The target is small ribosomal subunit protein bS20 from an Acidobacteriota bacterium: MANIKSAAKKARRDVKARLRNRGSRSSLKTQLKSFDALILSGNRAEALKLLPAIFGLVDRAQKTGLIHKNAANRKKSRLSIKVKKLK

The starting nanobody, numbered sequentially along its chain: DVQLVESGGGLVQAGGSLRVSCAASGRSIDSLTMGWFRQAPGKEREFVAAISSSGGSTYYADSVKGRFTISRDSAKNTVYLQMNSLKPEDTAVYYCAARLSFDLFSDDEDEGKQYWGQGTQVTVSS

Structure prediction before any mutation:
Amino acid sequence: MANIKSAAKKARRDVKARLRNRGSRSSLKTQLKSFDALILSGNRAEALKLLPAIFGLVDRAQKTGLIHKNAANRKKSRLSIKVKKLK
Amino acid sequence: DVQLVESGGGLVQAGGSLRVSCAASGRSIDSLTMGWFRQAPGKEREFVAAISSSGGSTYYADSVKGRFTISRDSAKNTVYLQMNSLKPEDTAVYYCAARLSFDLFSDDEDEGKQYWGQGTQVTVSS
């Protein structure tokens, strides 16, 4: 059985790999681009449906160290403000 | 930092076709979600069409679906609205709009900022 340090290091690498694989850079860009288009078109209902998934991606990126906490908070705040401004 | 210039408006007969263009400068349209809005006299500005920054997703108002097509040309940094089967109720000033696309891994303070052109007049005669 791997020692605790080896298992912890592997776990961090596995989470990072899963984030990249599940939401690959291209796939993440596609979801975010759809969100931007929904905001531009004023489709509040569909934008609201996507918002939790986008927040999950931001939170996972923060927890795995891909983006800093302050950047993650700023992105979530900007997203919330934009959706709230939709009528 | 993003400037939008519409062109191609004019007078056209009902049932006719017209293409309007929106040339963007300051940023590549690959980082912009682009769209068209219109405002008829005495009415509020309304959404017409949008295209994602990748070009893979398009969105249309119900009133124009099947008649209007939004497209883009990255080499010319330009977005188009092809308007077919035009009706008098399509008469309006058409505005190009752009939104700086959200990028999870970019920290651009202008993300989500929205930009507008000056508009181009489209008049559909009966």

All structures and binding outcomes here are computed predictions, not experimental measurements.

## Mutant 1: L104F/E109D

In the binder's CDR3, Leu104 rests against target Leu28 and Val58, while Glu109 grazes target Arg78. Predicted binding is essentially unchanged, so the starting nanobody remains the working design. Phe104 extends its reach to target Leu32, Ile67 and Lys75, but Asp109 makes no lasting contact. Losses elsewhere, including binder Arg99's salt bridge to target Asp36, may offset the added packing.

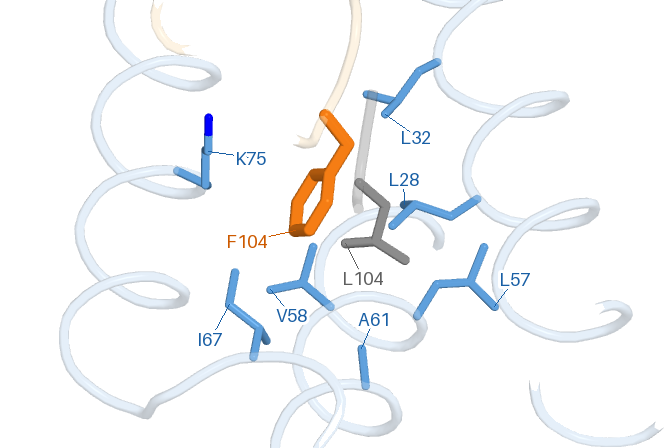
L104F near target Leu28, Leu32, Val58 and Ile67, with the old side chain gray, the new one orange and target residues blue. Dashes in these pictures mark polar contacts in a single prediction; the description keeps to bonds found in a majority of the models.

## Mutant 2: G35Y

Gly35, in CDR1, lies just within reach of target Leu40. The mutant comes out far behind in the prediction and is dropped. The model cannot place it reliably, probably because a tyrosine ring does not fit where there was no side chain.

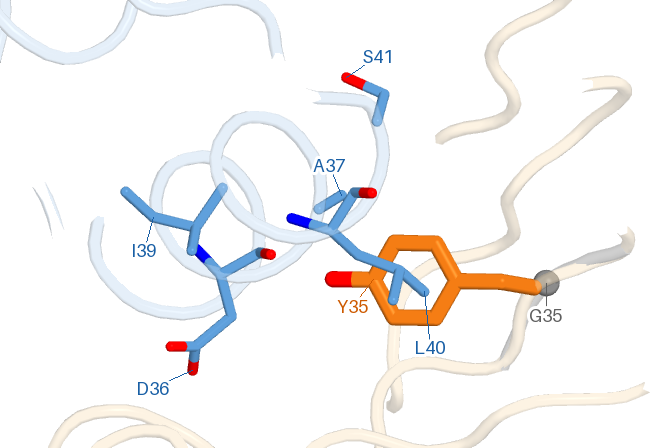
G35Y laid onto the earlier design's pose, near target Asp36, Ala37 and Leu40.

## Mutant 3: E109D/G112F

Within CDR3, Glu109 brushes target Arg78 and Gly112 brushes target Lys82. The prediction hardly moves, and neither substitution is kept. Asp109 forms a salt bridge and a backbone hydrogen bond with Arg78, and Phe112 lies against Arg78 and Lys82. These contacts do not explain why nothing is gained.

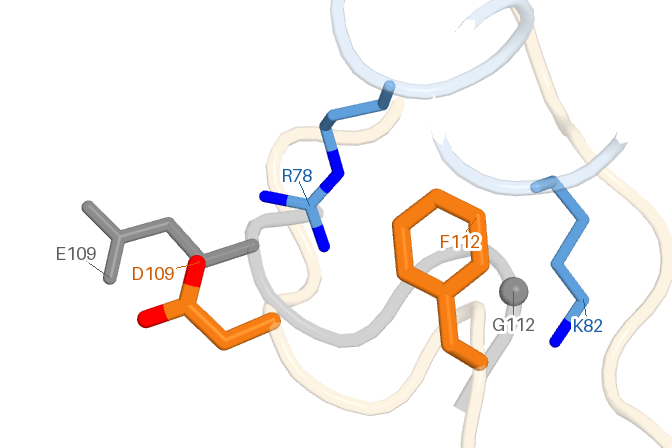
G112F and E109D beside target Arg78 and Lys82.

## Mutant 4: L104F/G112D

Leu104 sits against target Leu28 and Val58, and Gly112 only skims target Lys82. The result is a predicted gain, and this mutant becomes the working design.

Phe104 again adds target Leu32, Ile67 and Lys75 to its contacts, while Asp112 forms salt bridges with target Lys82 and Lys85. Fuller hydrophobic packing and complementary charge plausibly outweigh the lost salt bridges from binder Arg99 to target Asp36 and binder Glu111 to Lys75. Mutant 1 suggests that Phe104 may not be enough, but neither substitution is tested alone.

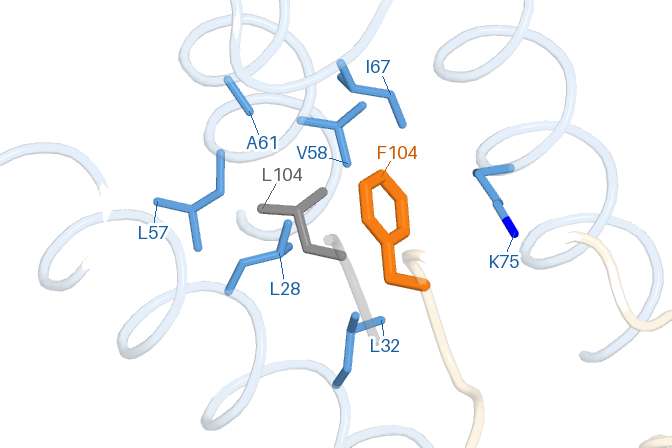
L104F among target Leu28, Leu32, Val58, Ile67 and Lys75.

## Mutant 5: T33D/F102W

Thr33 in CDR1 touches target Asp36, Ala37 and Leu40. Phe102 in CDR3 contacts target Leu32, Lys75, Leu79 and Lys82, with a backbone hydrogen bond to Asp36. By the model, the mutant is far less likely to bind, and it is discarded. No dependable pose emerges. Asp33 could repel Asp36, or tryptophan could be too bulky; the pair leaves the cause open.

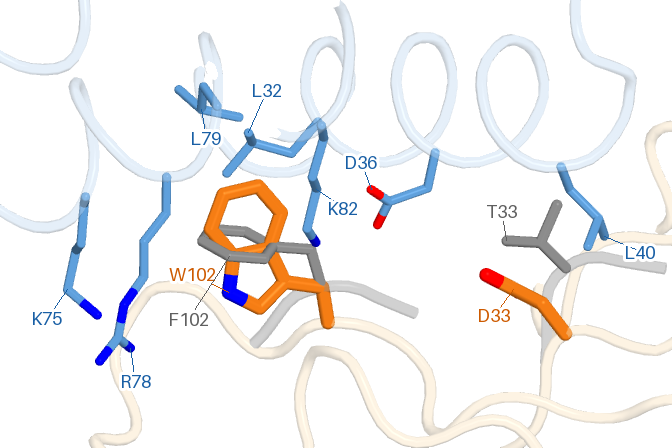
F102W and T33D near target Leu32, Asp36, Leu40 and Leu79.

## Mutant 6: T33K

Thr33, which meets target Asp36, Ala37 and Leu40, now changes alone. A large predicted loss follows, so threonine stays. The placement of the nanobody becomes uncertain. Although lysine could in principle pair with Asp36, its long, charged side chain probably suits this close, partly hydrophobic contact poorly.

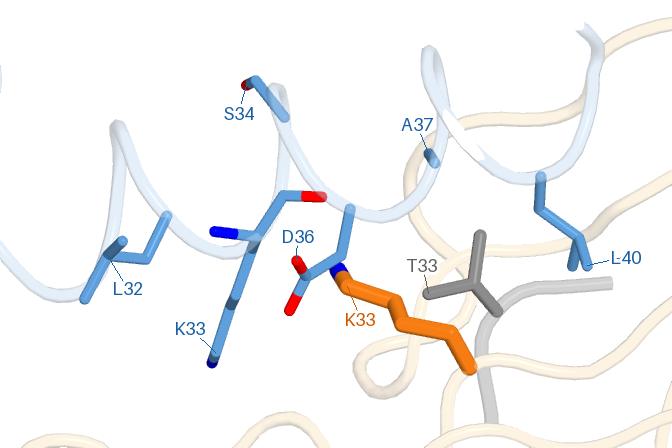
T33K beside target Asp36, Ala37 and Leu40.

## Mutant 7: S52F/A98K

Ser52 in CDR2 lies against target Lys33, and Ala98 in CDR3 has marginal contact with target Leu40. This pair falls far behind in the prediction and is set aside. The model finds no convincing complex. Both substitutions enlarge small residues, so crowding is plausible at either site.

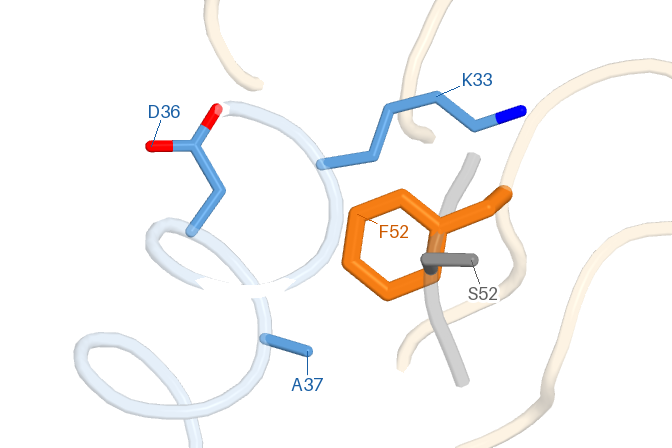
S52F near target Lys33, Asp36 and Ala37.

## Mutant 8: F102Y

Phe102 touches target Leu32, Lys75, Leu79 and Lys82 and makes a backbone hydrogen bond with target Asp36. The mutant is about as likely to bind, by the model, and is not adopted. Tyr102 keeps only the Leu79 contact and the hydrogen bond. A new salt bridge from binder Asp110 to Lys82 may compensate.

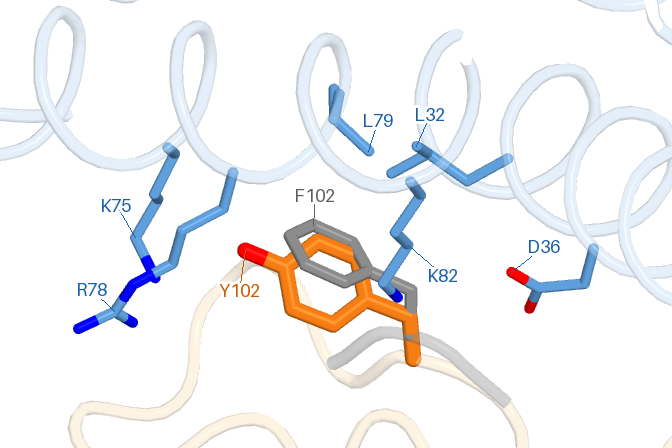
F102Y near target Leu32, Asp36, Leu79 and Lys82.

## Mutant 9: T33Y/F105Y

Thr33 sits against target Asp36, Ala37 and Leu40, and CDR3's Phe105 leans on target Arg25. The predicted loss is large, and neither substitution is retained. With no trustworthy pose, the cause is uncertain. Bulk at position 33 would fit the lysine result, though Tyr105 may contribute.

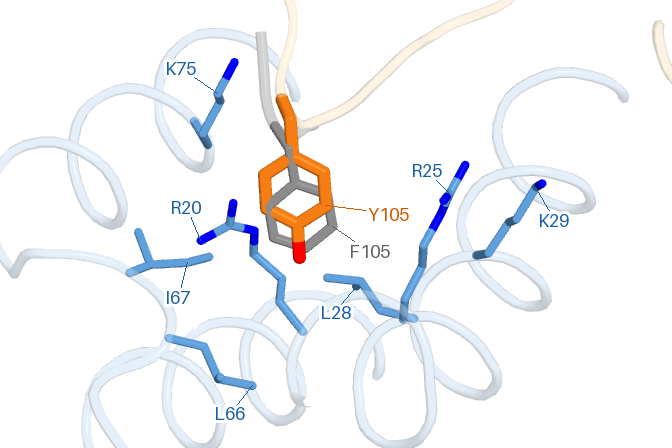
F105Y near target Arg25, Leu28, Lys29 and Leu66.

## Mutant 10: F102Q

This substitution removes the Phe102 ring from its place against target Leu32, Lys75, Leu79 and Lys82. The prediction stays level, and the working design keeps phenylalanine. Gln102 only grazes target Asp36 and Lys82, while binder Glu109 and Asp110 gain salt bridges to target Arg78 and Lys82, respectively. The ring appears dispensable, perhaps because the loop's acidic residues can make up for it.

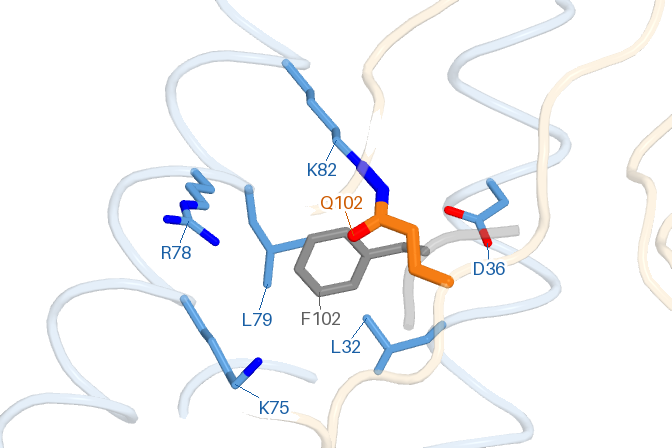
F102Q near target Leu32, Asp36, Leu79 and Lys82.

## Mutant 11: A98V/D107N

Ala98 skims target Leu40, and Asp107 in CDR3 forms a salt bridge with target Arg74. There is no clear predicted change, so both original residues stay. Neither new side chain holds a contact, and binder Phe102 loses several of its own. Binder Asp110 gains a salt bridge to target Lys82, suggesting that the Arg74 pairing is replaceable.

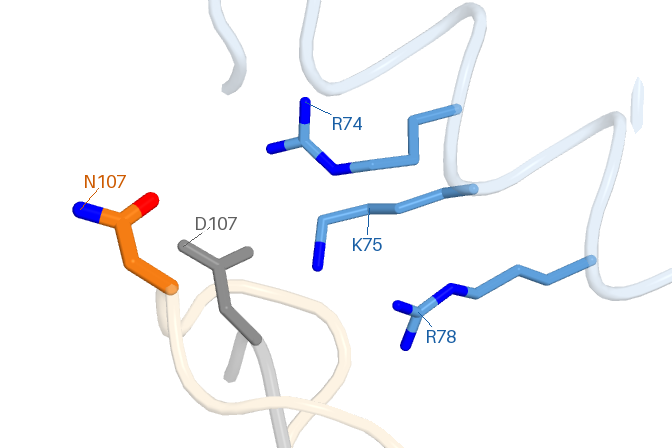
D107N near target Arg74, Lys75 and Arg78.

## Mutant 12: S106G/D112E

In CDR3, Ser106 makes a backbone hydrogen bond with target Lys75, and Asp112 pairs with target Lys82 and Lys85. The mutant comes out even in the prediction and is not carried forward. Gly106 loses the hydrogen bond, and Glu112 bridges only to Lys82. Retaining a negative charge there may be sufficient.

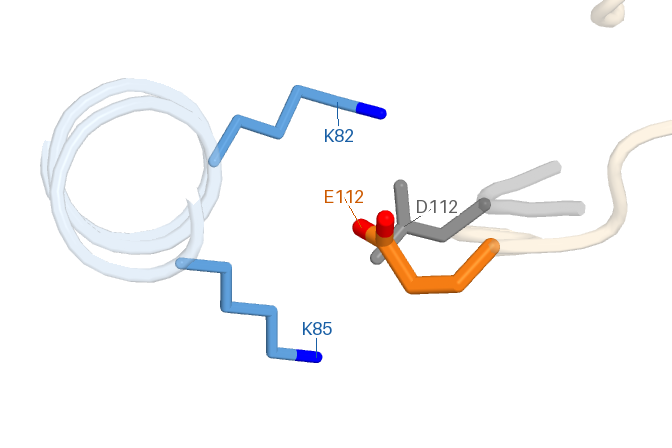
D112E beside target Lys82 and Lys85.

## Mutant 13: S54G/D112N

Ser54 in CDR2 touches target Lys33, while Asp112 holds its salt bridges to target Lys82 and Lys85. The model rates this mutant less likely to bind, and it is dropped. Gly54 loses its contact, and neutral Asn112 merely brushes Lys82. Comparison with Glu112 points to the missing charge, although the glycine could share responsibility.

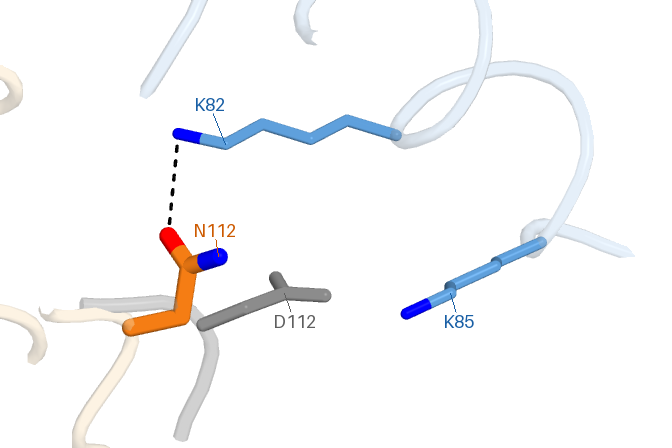
D112N beside target Lys82 and Lys85.

## Mutant 14: F105D

Phe105 rests on target Arg25. Replacing it puts the mutant ahead in the prediction, and Asp105 joins Phe104 and Asp112 in the working design.

Asp105 forms salt bridges with target Arg25 and Lys29. Elsewhere, binder Asp110 pairs with target Lys82, and framework Phe37 reaches target Ser41. Because this substitution is made alone, the gain can be assigned to it. The likely reason is that this basic stretch of helix suits a carboxylate better than an aromatic ring.

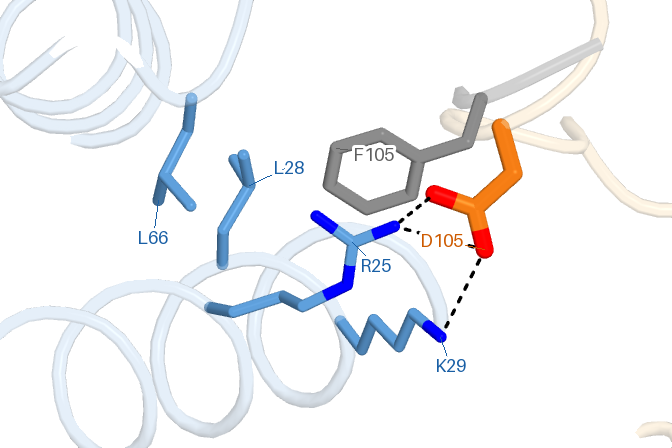
F105D near target Arg25, Leu28 and Lys29.

## Mutant 15: T33A

In the current working design, Thr33 contacts target Asp36 and Leu40. Predicted binding holds about steady, and threonine is retained. Ala33 touches only Asp36, and the CDR2 contacts shift, with binder Ser57 replacing binder Tyr59 as the hydrogen-bond partner of target Ser34. Alongside the lysine, aspartate and tyrosine mutants, this suggests that position 33 needs to be small and uncharged.

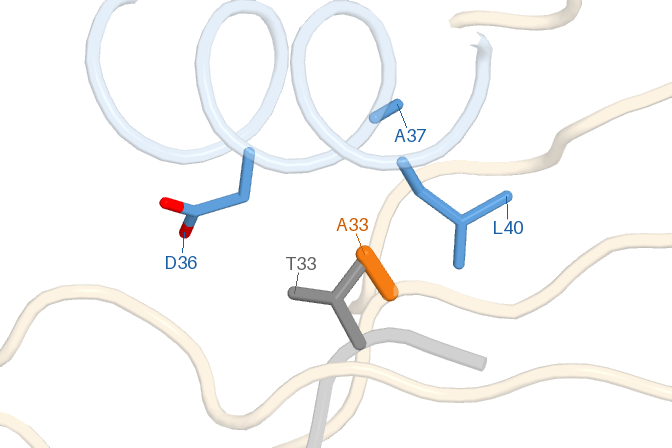
T33A beside target Asp36, Ala37 and Leu40.

## Mutant 16: S54L/S101L

Ser54 now hydrogen-bonds to target Lys33, and Ser101 in CDR3 lightly touches target Asp36. The pair brings a large predicted loss and is discarded. Leu54 makes a backbone hydrogen bond with Lys33, and Leu101 presses against the same lysine. Binder Tyr59 loses its hydrogen bond to target Ser34, and binder Phe102 loses contact with target Arg78. Leucines may suit these charged surroundings poorly, but the contacts do not explain so steep a fall.

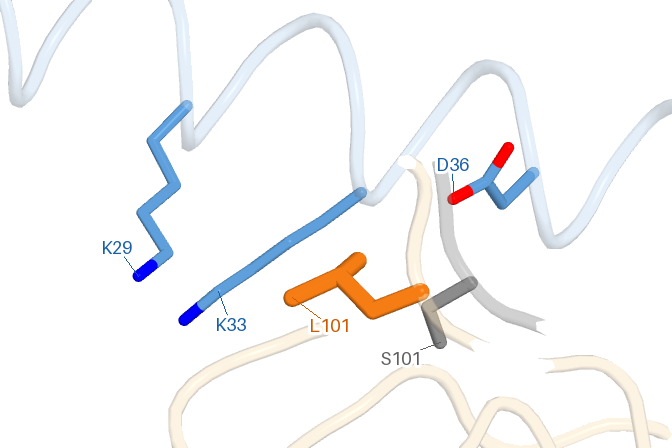
S101L near target Lys29, Lys33 and Asp36.

## Mutant 17: S54N/Y59L

In CDR2, Ser54 hydrogen-bonds to target Lys33, while Tyr59 touches target Ser34 and Ala37 and hydrogen-bonds to the serine. By the model, this mutant is more likely to bind, and it becomes the working design.

Asn54 lies against Lys33, and Leu59 meets target Ala37 and Leu38. Binder Ala50 gains contact with Ala37, binder Ser53 hydrogen-bonds to Lys33, and binder Ser57 settles against that lysine. A closer CDR2 fit may outweigh the lost CDR3 links to target Lys29, Lys75 and Lys82, though the two substitutions cannot be credited separately.

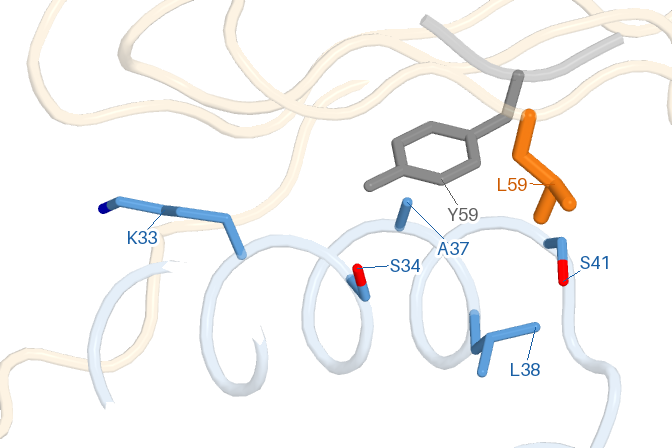
Y59L near target Ser34, Ala37 and Leu38.

## What the predictions favor

The best design overall carries S54N/Y59L/L104F/F105D/G112D. It comes out far ahead of the start in the prediction, with a confidently modelled interface.

Its sequence is: DVQLVESGGGLVQAGGSLRVSCAASGRSIDSLTMGWFRQAPGKEREFVAAISSNGGSTLYADSVKGRFTISRDSAKNTVYLQMNSLKPEDTAVYYCAARLSFDFDSDDEDEDKQYWGQGTQVTVSS

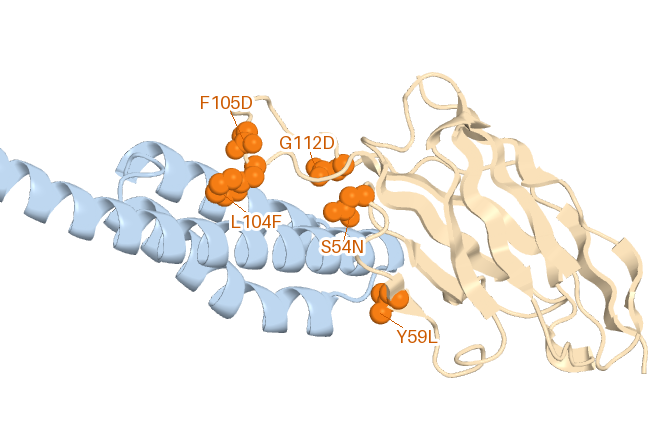
The final complex, with the target pale blue, the binder pale orange and side chains that differ from the start as orange spheres.

The predictions favor a CDR3 that combines hydrophobic packing with negative charge on this largely helical, basic surface. Binder Phe104 fits among target Leu28, Leu32, Val58 and Ile67. Acidic residues suit binder position 105, facing target Arg25, and position 112, facing target Lys82 and Lys85. Binder Asp110 also pairs with target Arg78, but not every added salt bridge brings a predicted gain. Position 102 is more forgiving, accepting phenylalanine, tyrosine or glutamine.

Along the target helix from Lys33 to Ser41, the model favors small polar CDR2 residues around Lys33 and, in combination with Asn54, a leucine at binder position 59 against Ala37 and Leu38. Binder Phe37, Phe47, Arg99 and Gln114 cover target Leu40 and Ser41 between them, though none is varied here. Binder position 33 appears to need a small, neutral side chain such as threonine or alanine.

The clearest things to avoid are lysine at binder position 33 and tyrosine at 35, each a large predicted loss alone. Aspartate or tyrosine at 33, bulky residues at 52 and 98, leucines at 54 and 101, and removing the charge at 112 also warrant caution, although that evidence comes only from paired substitutions.